# Mutating an antibody Fv against a DUF1876 protein

The target was a DUF1876 domain-containing protein from Streptomycetaceae.

Target sequence: MPRTGEWSVRLYLFEEDRTTKARMVLDTGTASLTGHGSAQCRPEDVDVPEIGDELAGSRAMSDLAAQLMKTAYDDLDGVRASAHGRRRESDRPLGHPVT

Starting Fv, numbered sequentially along each chain: VH: EVQLVESGGGLVQPGGSLRLSCAASGFTNIFYDMHWVRQAPGKGLEWVASIYVRLGDTYYADSVKGRFTISADTSKNTAYLQMNSLRAEDTAVYYCARTEGSLFIKYWGQGTLVTVSS VL: DIQMTQSPSSLSASVGDRVTITCRASQSIDEFVAWYQQKPGKAPKLLIYSASNLQSGVPSRFSGSRSGTDFTLTISSLQPEDFATYYCQQGLFFPWTFGQGTKVEIK

In silico complex, binder last:
Amino acid sequence: MPRTGEWSVRLYLFEEDRTTKARMVLDTGTASLTGHGSAQCRPEDVDVPEIGDELAGSRAMSDLAAQLMKTAYDDLDGVRASAHGRRRESDRPLGHPVT
Amino acid sequence: EVQLVESGGGLVQPGGSLRLSCAASGFTNIFYDMHWVRQAPGKGLEWVASIYVRLGDTYYADSVKGRFTISADTSKNTAYLQMNSLRAEDTAVYYCARTEGSLFIKYWGQGTLVTVSS
Amino acid sequence: DIQMTQSPSSLSASVGDRVTITCRASQSIDEFVAWYQQKPGKAPKLLIYSASNLQSGVPSRFSGSRSGTDFTLTISSLQPEDFATYYCQQGLFFPWTFGQGTKVEIK
């Protein structure tokens, strides 16, 4: 049967002094990762908070994605190092916890 | 073994400057943020500053804005706190702190004492 | 700014007692609270993250819970090495804020 999982992602926006800052939190149930983004309205532009929200939020999403990708590759390297450091047997397929 | 080691604390007169360093060793995660948290003698913990190391964004407590500057040199695995225009109320143990993709401080240094006194 | 109101400021208890420490956030921060232990002359140590998750290497007598903006740290059976000061902290919104601390003394 296919396995399904669910992760929660929440995006928090902080608007102050023509600046929007975004914090994105990913909760996988066993780990919590955060992404960060910001956007600053230039002095000559009209301050439209929704544009700052979109920019900062987009940047936070990109940052979280990069961290998640790095975490996945680090975990994969750990599994490969463990497998190469031990002879593998069909009755010992131990997965590493997320590391 | 991972480790954070602060240095640069000492006695300084009001209006003076100090630069704190936080040397990191043994860490492999490139997605991290660095923070300074201080504790006045007999008092609680107070957040001072944060740097989002990859992106370079910085954040400061209102009590230190304009006087303190947080920075990082990733080639040396070191974070810094430049403290200018020091006041008696800045007297505290300063802890270097590290987060790795979370909202919570997993790693703390041992602390370095800053005393601002005439 | 988010106020973290921690209580009590100090307590005395006997070895084996159940100890509870509470922290109230002045506005919603979801589950994003940590609890730290600090012994005299030492750096703080992370005990609980995201309100209820036990940090690796922390004894299972420590637990955390959340009800809305009220957060609780519990030590189910106090041990001599638990003599310390405990802090709650939120890191979701800048400025990061800590509770004022709870000093736990063993009778």

All structures and binding effects here were computed, and would need experiments to confirm them.

## Candidate 1: light F93Y

Light F93, in CDR-L3, rested against target Y12 and F14. With tyrosine swapped in, predicted binding stayed about level, so the starting design remained the parent sequence. The new ring kept only target Y12, and its hydroxyl found no partner.

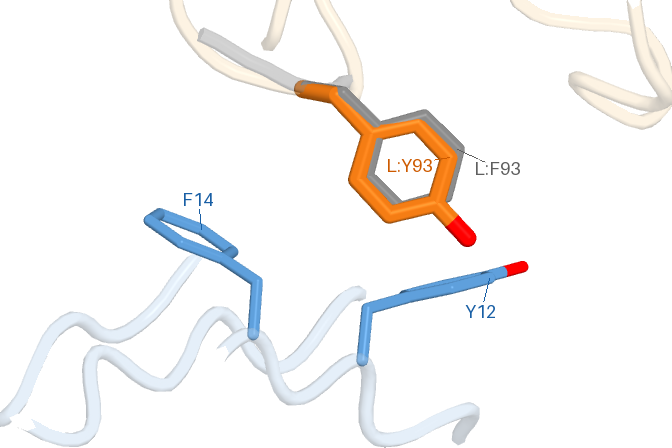
Light F93Y by target Y12 and F14, with the old side chain gray, the new orange and target residues blue. Throughout, dashed lines are the polar contacts of just the one model drawn; the description keeps to bonds found in a majority of the models.

## Candidate 2: light F32Y

Light F32, in CDR-L1, lay against target R10, Y12 and V25. The binder carrying tyrosine was predicted to outperform the parent sequence and replaced it. Light Y32 packed against and hydrogen-bonded to target Y12. The pose also shifted, moving heavy R54 from target D63 to K70 and T71, so the new bond may be only part of the explanation.

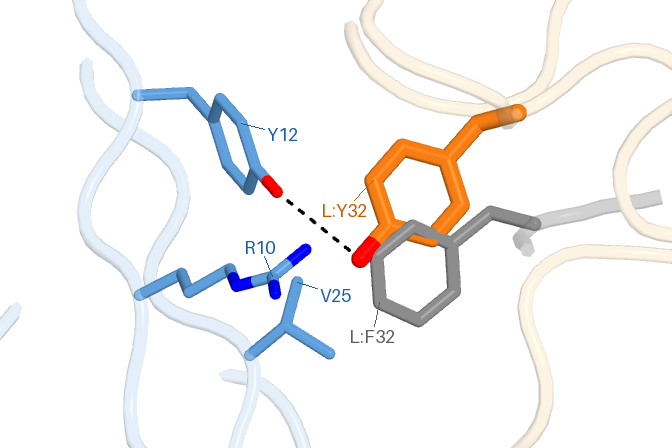
Light F32Y by target R10, Y12 and V25.

## Candidate 3: heavy I30L + heavy Y32K + light F93Y

In CDR-H1, heavy I30 contacted target D74, and heavy Y32 grazed target L33, T34 and Q67. Light F93 now spanned target Y12 to F14 and K21 to R23. The computed verdict was strongly unfavorable. No reliable pose emerged, leaving the cause unresolved.

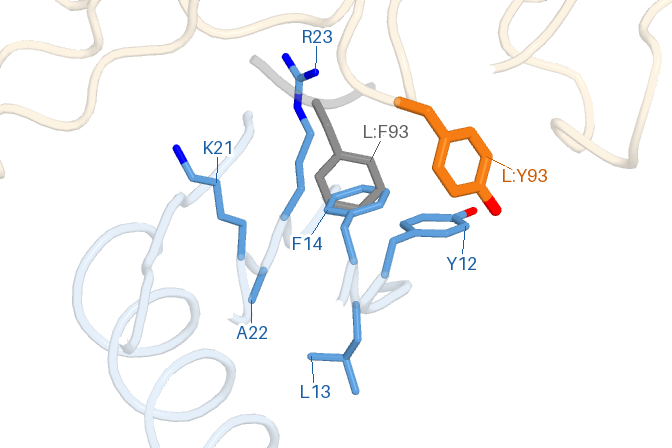
Light F93Y by target Y12, F14, K21 and R23.

## Candidate 4: heavy S102N + light Y32F

Heavy S102, in CDR-H3, had no lasting contact, while light Y32 hydrogen-bonded to target Y12. These swaps gave a weaker predicted binder. Heavy N102 only brushed target T34, and light F32 met target R10 and V25. Losing the contact with target Y12 plausibly hurt, although the asparagine may have contributed.

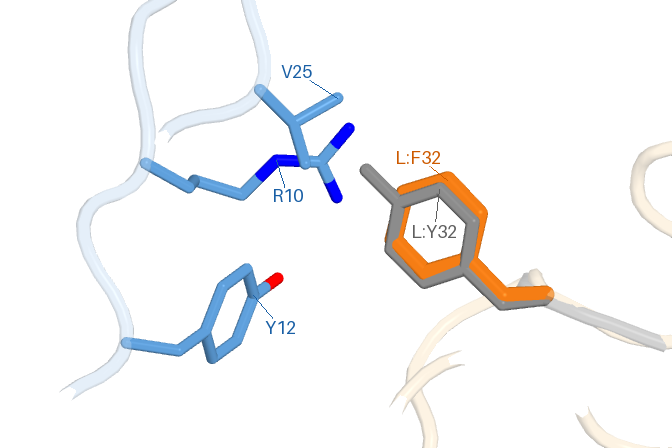
Light Y32F by target R10, Y12 and V25, with the old binder laid onto the new pose.

## Candidate 5: heavy K106A

Heavy K106, in CDR-H3, made no persistent target contact. The alanine version roughly matched the parent sequence in predicted binding and was not kept. Alanine was equally unengaged, suggesting that this side chain contributed little.

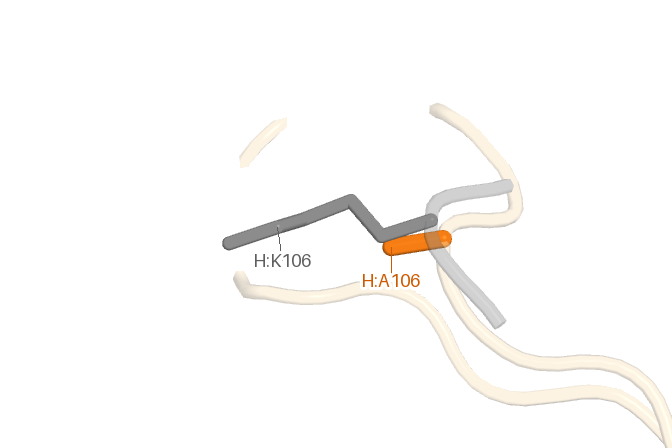
Heavy K106A, with no target residue near enough to draw.

## Candidate 6: heavy Y59G

Heavy Y59, in CDR-H2, leaned on target H36. The prediction for glycine was unfavorable. The contact disappeared, and the lost packing, perhaps with a looser backbone, likely explained the decline.

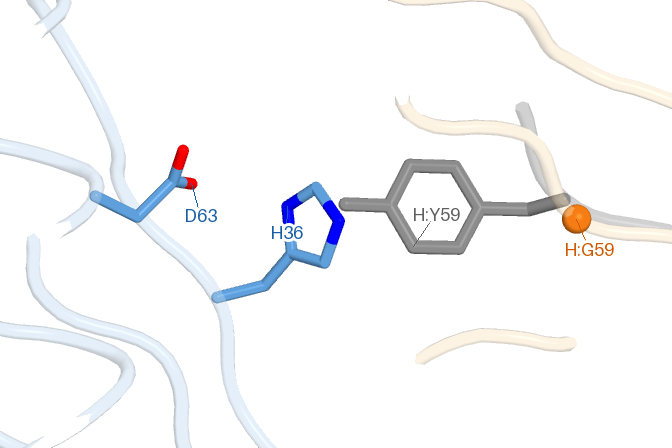
Heavy Y59G by target H36 and D63.

## Candidate 7: heavy R54L + light F93E + light P95D

Heavy R54, in CDR-H2, contacted target K70 and T71 and formed a salt bridge with D74. Light F93 covered the target strands around F14, and light P95 grazed target K21. With all three swapped, expected binding was about unchanged, and the parent sequence stayed.

In a shifted pose, heavy L54 met target A66 and Q67, light E93 retained only target F14, and light D95 still grazed target K21. New backbone hydrogen bonds from heavy G101 to target T34 may have offset the losses.

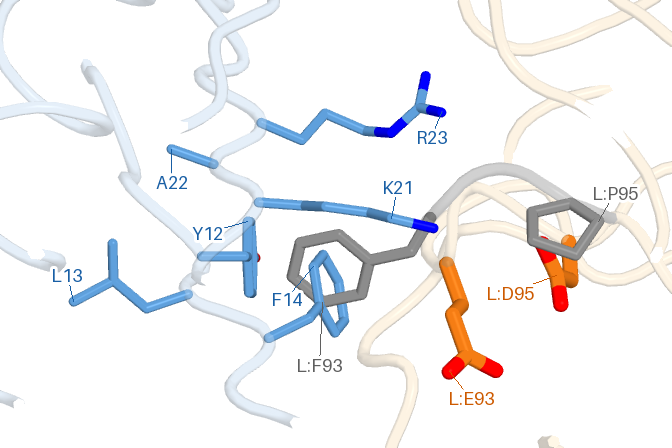
Light F93E + P95D by target Y12, F14, K21 and R23.

## Candidate 8: light G91I

Light G91, in CDR-L3, hydrogen-bonded through its backbone to target R23. The binder carrying isoleucine fell far below the parent sequence in predicted binding. It had no dependable pose, perhaps because a branched side chain crowded or reshaped the loop.

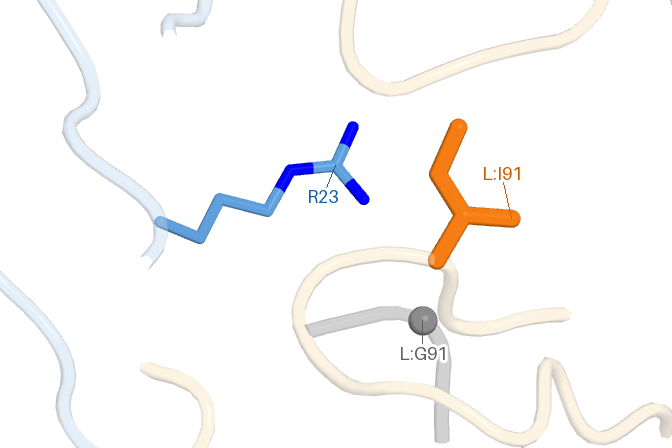
Light G91I by target R23.

## Candidate 9: heavy Y59F + light L92A

Heavy Y59 touched target H36. Light L92 packed against target Y12 and R23, with a backbone hydrogen bond to the latter. The computed effect was severely unfavorable, and the pose was uncertain. Lost leucine packing was a plausible cause, but neither mutation was tested alone.

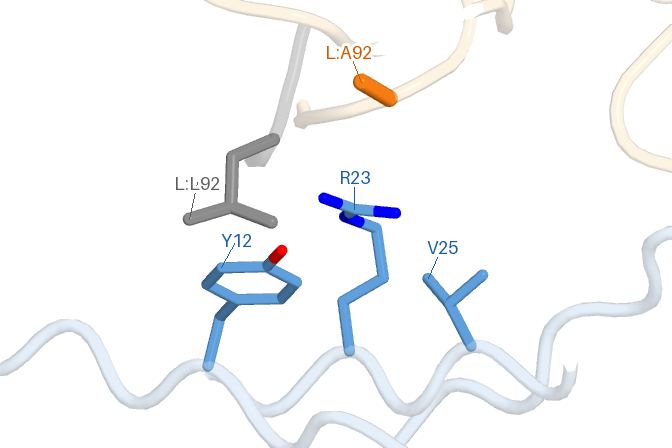
Light L92A by target Y12, R23 and V25.

## Candidate 10: light Y32G

Light Y32 offered target Y12 both a ring and a hydrogen bond. Swapping in glycine made a far weaker predicted binder. It could not be placed reliably, suggesting that the ring helped anchor the light chain.

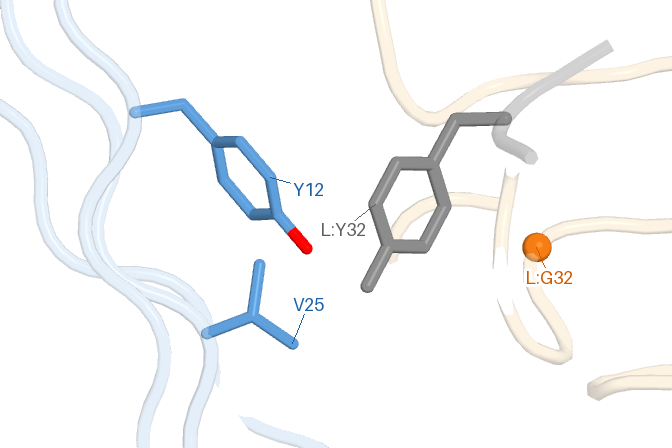
Light Y32G by target Y12 and V25.

## Candidate 11: heavy F31W + light Y32F + light P95K

Heavy F31, in CDR-H1, lacked stable contacts, light Y32 engaged target Y12, and light P95 skimmed target K21. This combination was predicted to outperform the parent sequence and was carried forward.

The pose shifted, with heavy W31 against helical target residues A66, Q67 and K70, and light F32 against target R10, Y12 and V25. Light K95 had no steady partner. Heavy Y52, R54 and D57 gained polar contacts with target R23, D63 and S38, respectively. Tryptophan's larger ring may have secured the helix, though its contribution was not isolated.

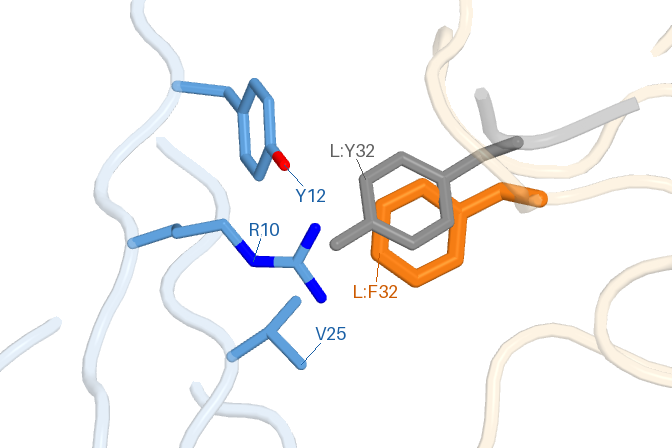
Light Y32F by target R10, Y12 and V25.

## Candidate 12: heavy Y52H + heavy D57H + light E31I

In CDR-H2, heavy Y52 engaged target R23 and H36, and heavy D57 hydrogen-bonded to target S38. Light E31, in CDR-L1, formed a salt bridge with target R10. The prediction was sharply unfavorable.

Heavy H52 kept target H36 and bonded to D63, heavy H57 lay on target G37, and light I31 lost contact. Giving up the salt bridge and the original hydrogen bonds probably cost more than the histidines returned.

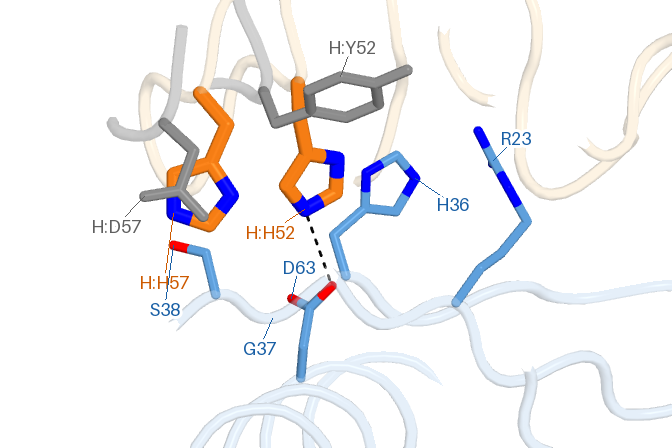
Heavy Y52H + D57H by target R23, H36, G37, S38 and D63.

## Candidate 13: heavy Y52D + heavy R54K

Heavy Y52 engaged target R23 and H36, while heavy R54 paired with target D63. After these swaps, modelled binding weakened. Heavy D52 hydrogen-bonded to target H36 but sat near the negative target D63, and heavy K54 held no contact. Charge repulsion and the lost salt bridge were likely causes.

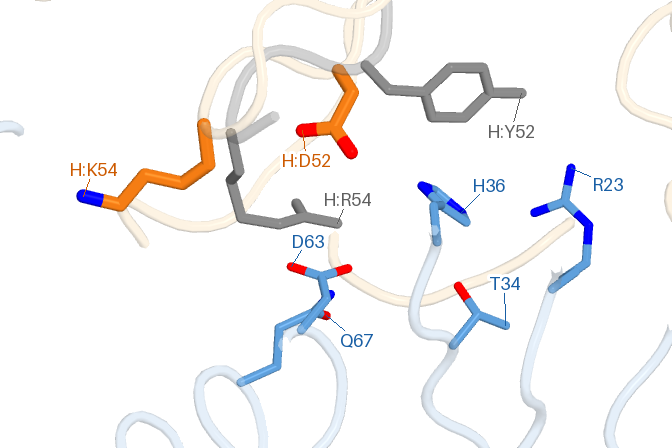
Heavy Y52D + R54K by target R23, H36 and D63.

## Candidate 14: heavy I30S + heavy Y59D

Heavy I30 scarcely reached target K70, and heavy Y59 now rested on target K21. The binder carrying both mutations beat the parent sequence in predicted binding and succeeded it. Heavy S30 hydrogen-bonded to target K70, while heavy D59 kept the packing against target K21 and added a salt bridge. Both offered a lysine a polar partner, so either could have helped.

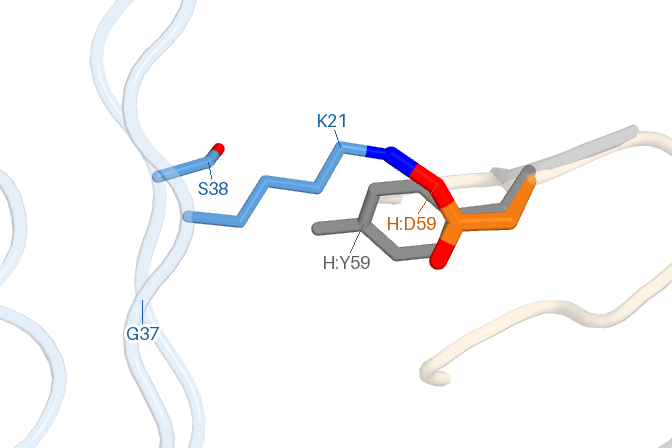
Heavy Y59D by target K21, G37 and S38.

## Candidate 15: light F93Y

Light F93 now packed only against target F14. The computed call was neutral, so phenylalanine stayed. Tyrosine added a hydrogen bond to target E16, but light F94 lost packing against target A22 and R23, possibly cancelling the gain.

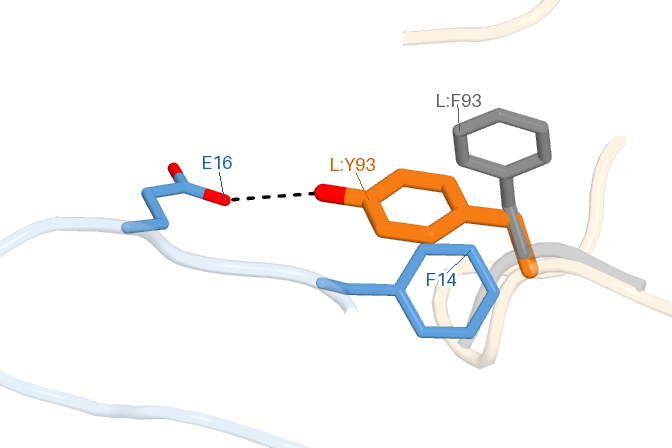
Light F93Y by target F14 and E16.

## Candidate 16: heavy D33T

Heavy D33, in CDR-H1, lightly touched target H36. Swapping in threonine gave a stronger predicted binder, which was kept. Its own contact remained marginal, but heavy W31 and Y52 gained hydrogen bonds to target D63, with heavy Y52 releasing target R23. The benefit therefore appeared indirect.

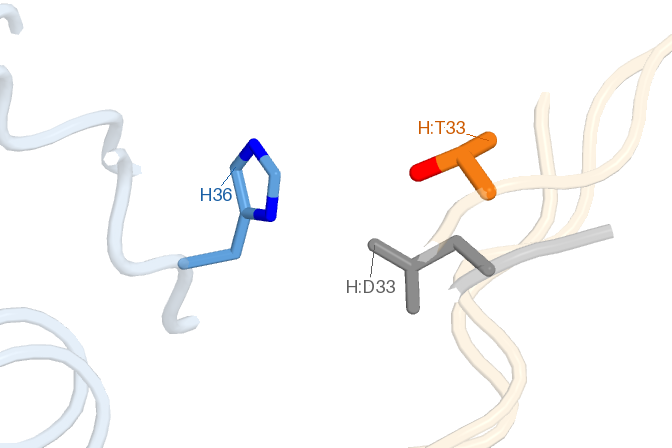
Heavy D33T by target H36.

## The resulting design

Candidate 16 was the best overall, with far better predicted binding than the start. It carried heavy I30S + F31W + D33T + Y59D and light P95K, with light 32 back to phenylalanine.

Final sequence: VH: EVQLVESGGGLVQPGGSLRLSCAASGFTNSWYTMHWVRQAPGKGLEWVASIYVRLGDTDYADSVKGRFTISADTSKNTAYLQMNSLRAEDTAVYYCARTEGSLFIKYWGQGTLVTVSS VL: DIQMTQSPSSLSASVGDRVTITCRASQSIDEFVAWYQQKPGKAPKLLIYSASNLQSGVPSRFSGSRSGTDFTLTISSLQPEDFATYYCQQGLFFKWTFGQGTKVEIK

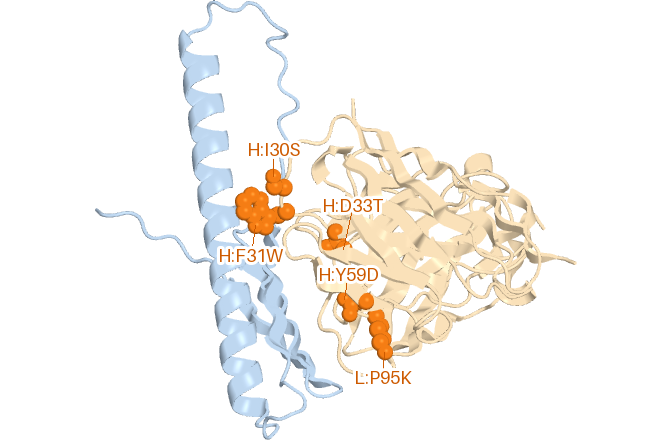
The final complex, with the target pale blue, the binder pale orange and side chains changed from the start as orange spheres.

## What this target wants from a binder

Along the target strands, the predictions favored an aromatic ring at light 32 against target Y12. Hydrophobic light L92, F93 and F94 and heavy L103 covered the surface around target F14 and R23. At the helix, the favored design used heavy W31 for packing and hydrogen bonding, with heavy Y52 and R54 also engaging target D63.

Complementary polar groups completed the modelled interface: light D30 and E31 with target R10, heavy D59 with target K21, light K95 with target E16, and heavy D57 with target S38.

The predictions argued against bulk at light 91 and glycine at light 32 or heavy 59. Less certainly, since these mutations came in groups, they disfavored shortening light L92, removing the charge of light E31, or placing an acid at heavy 52 beside target D63.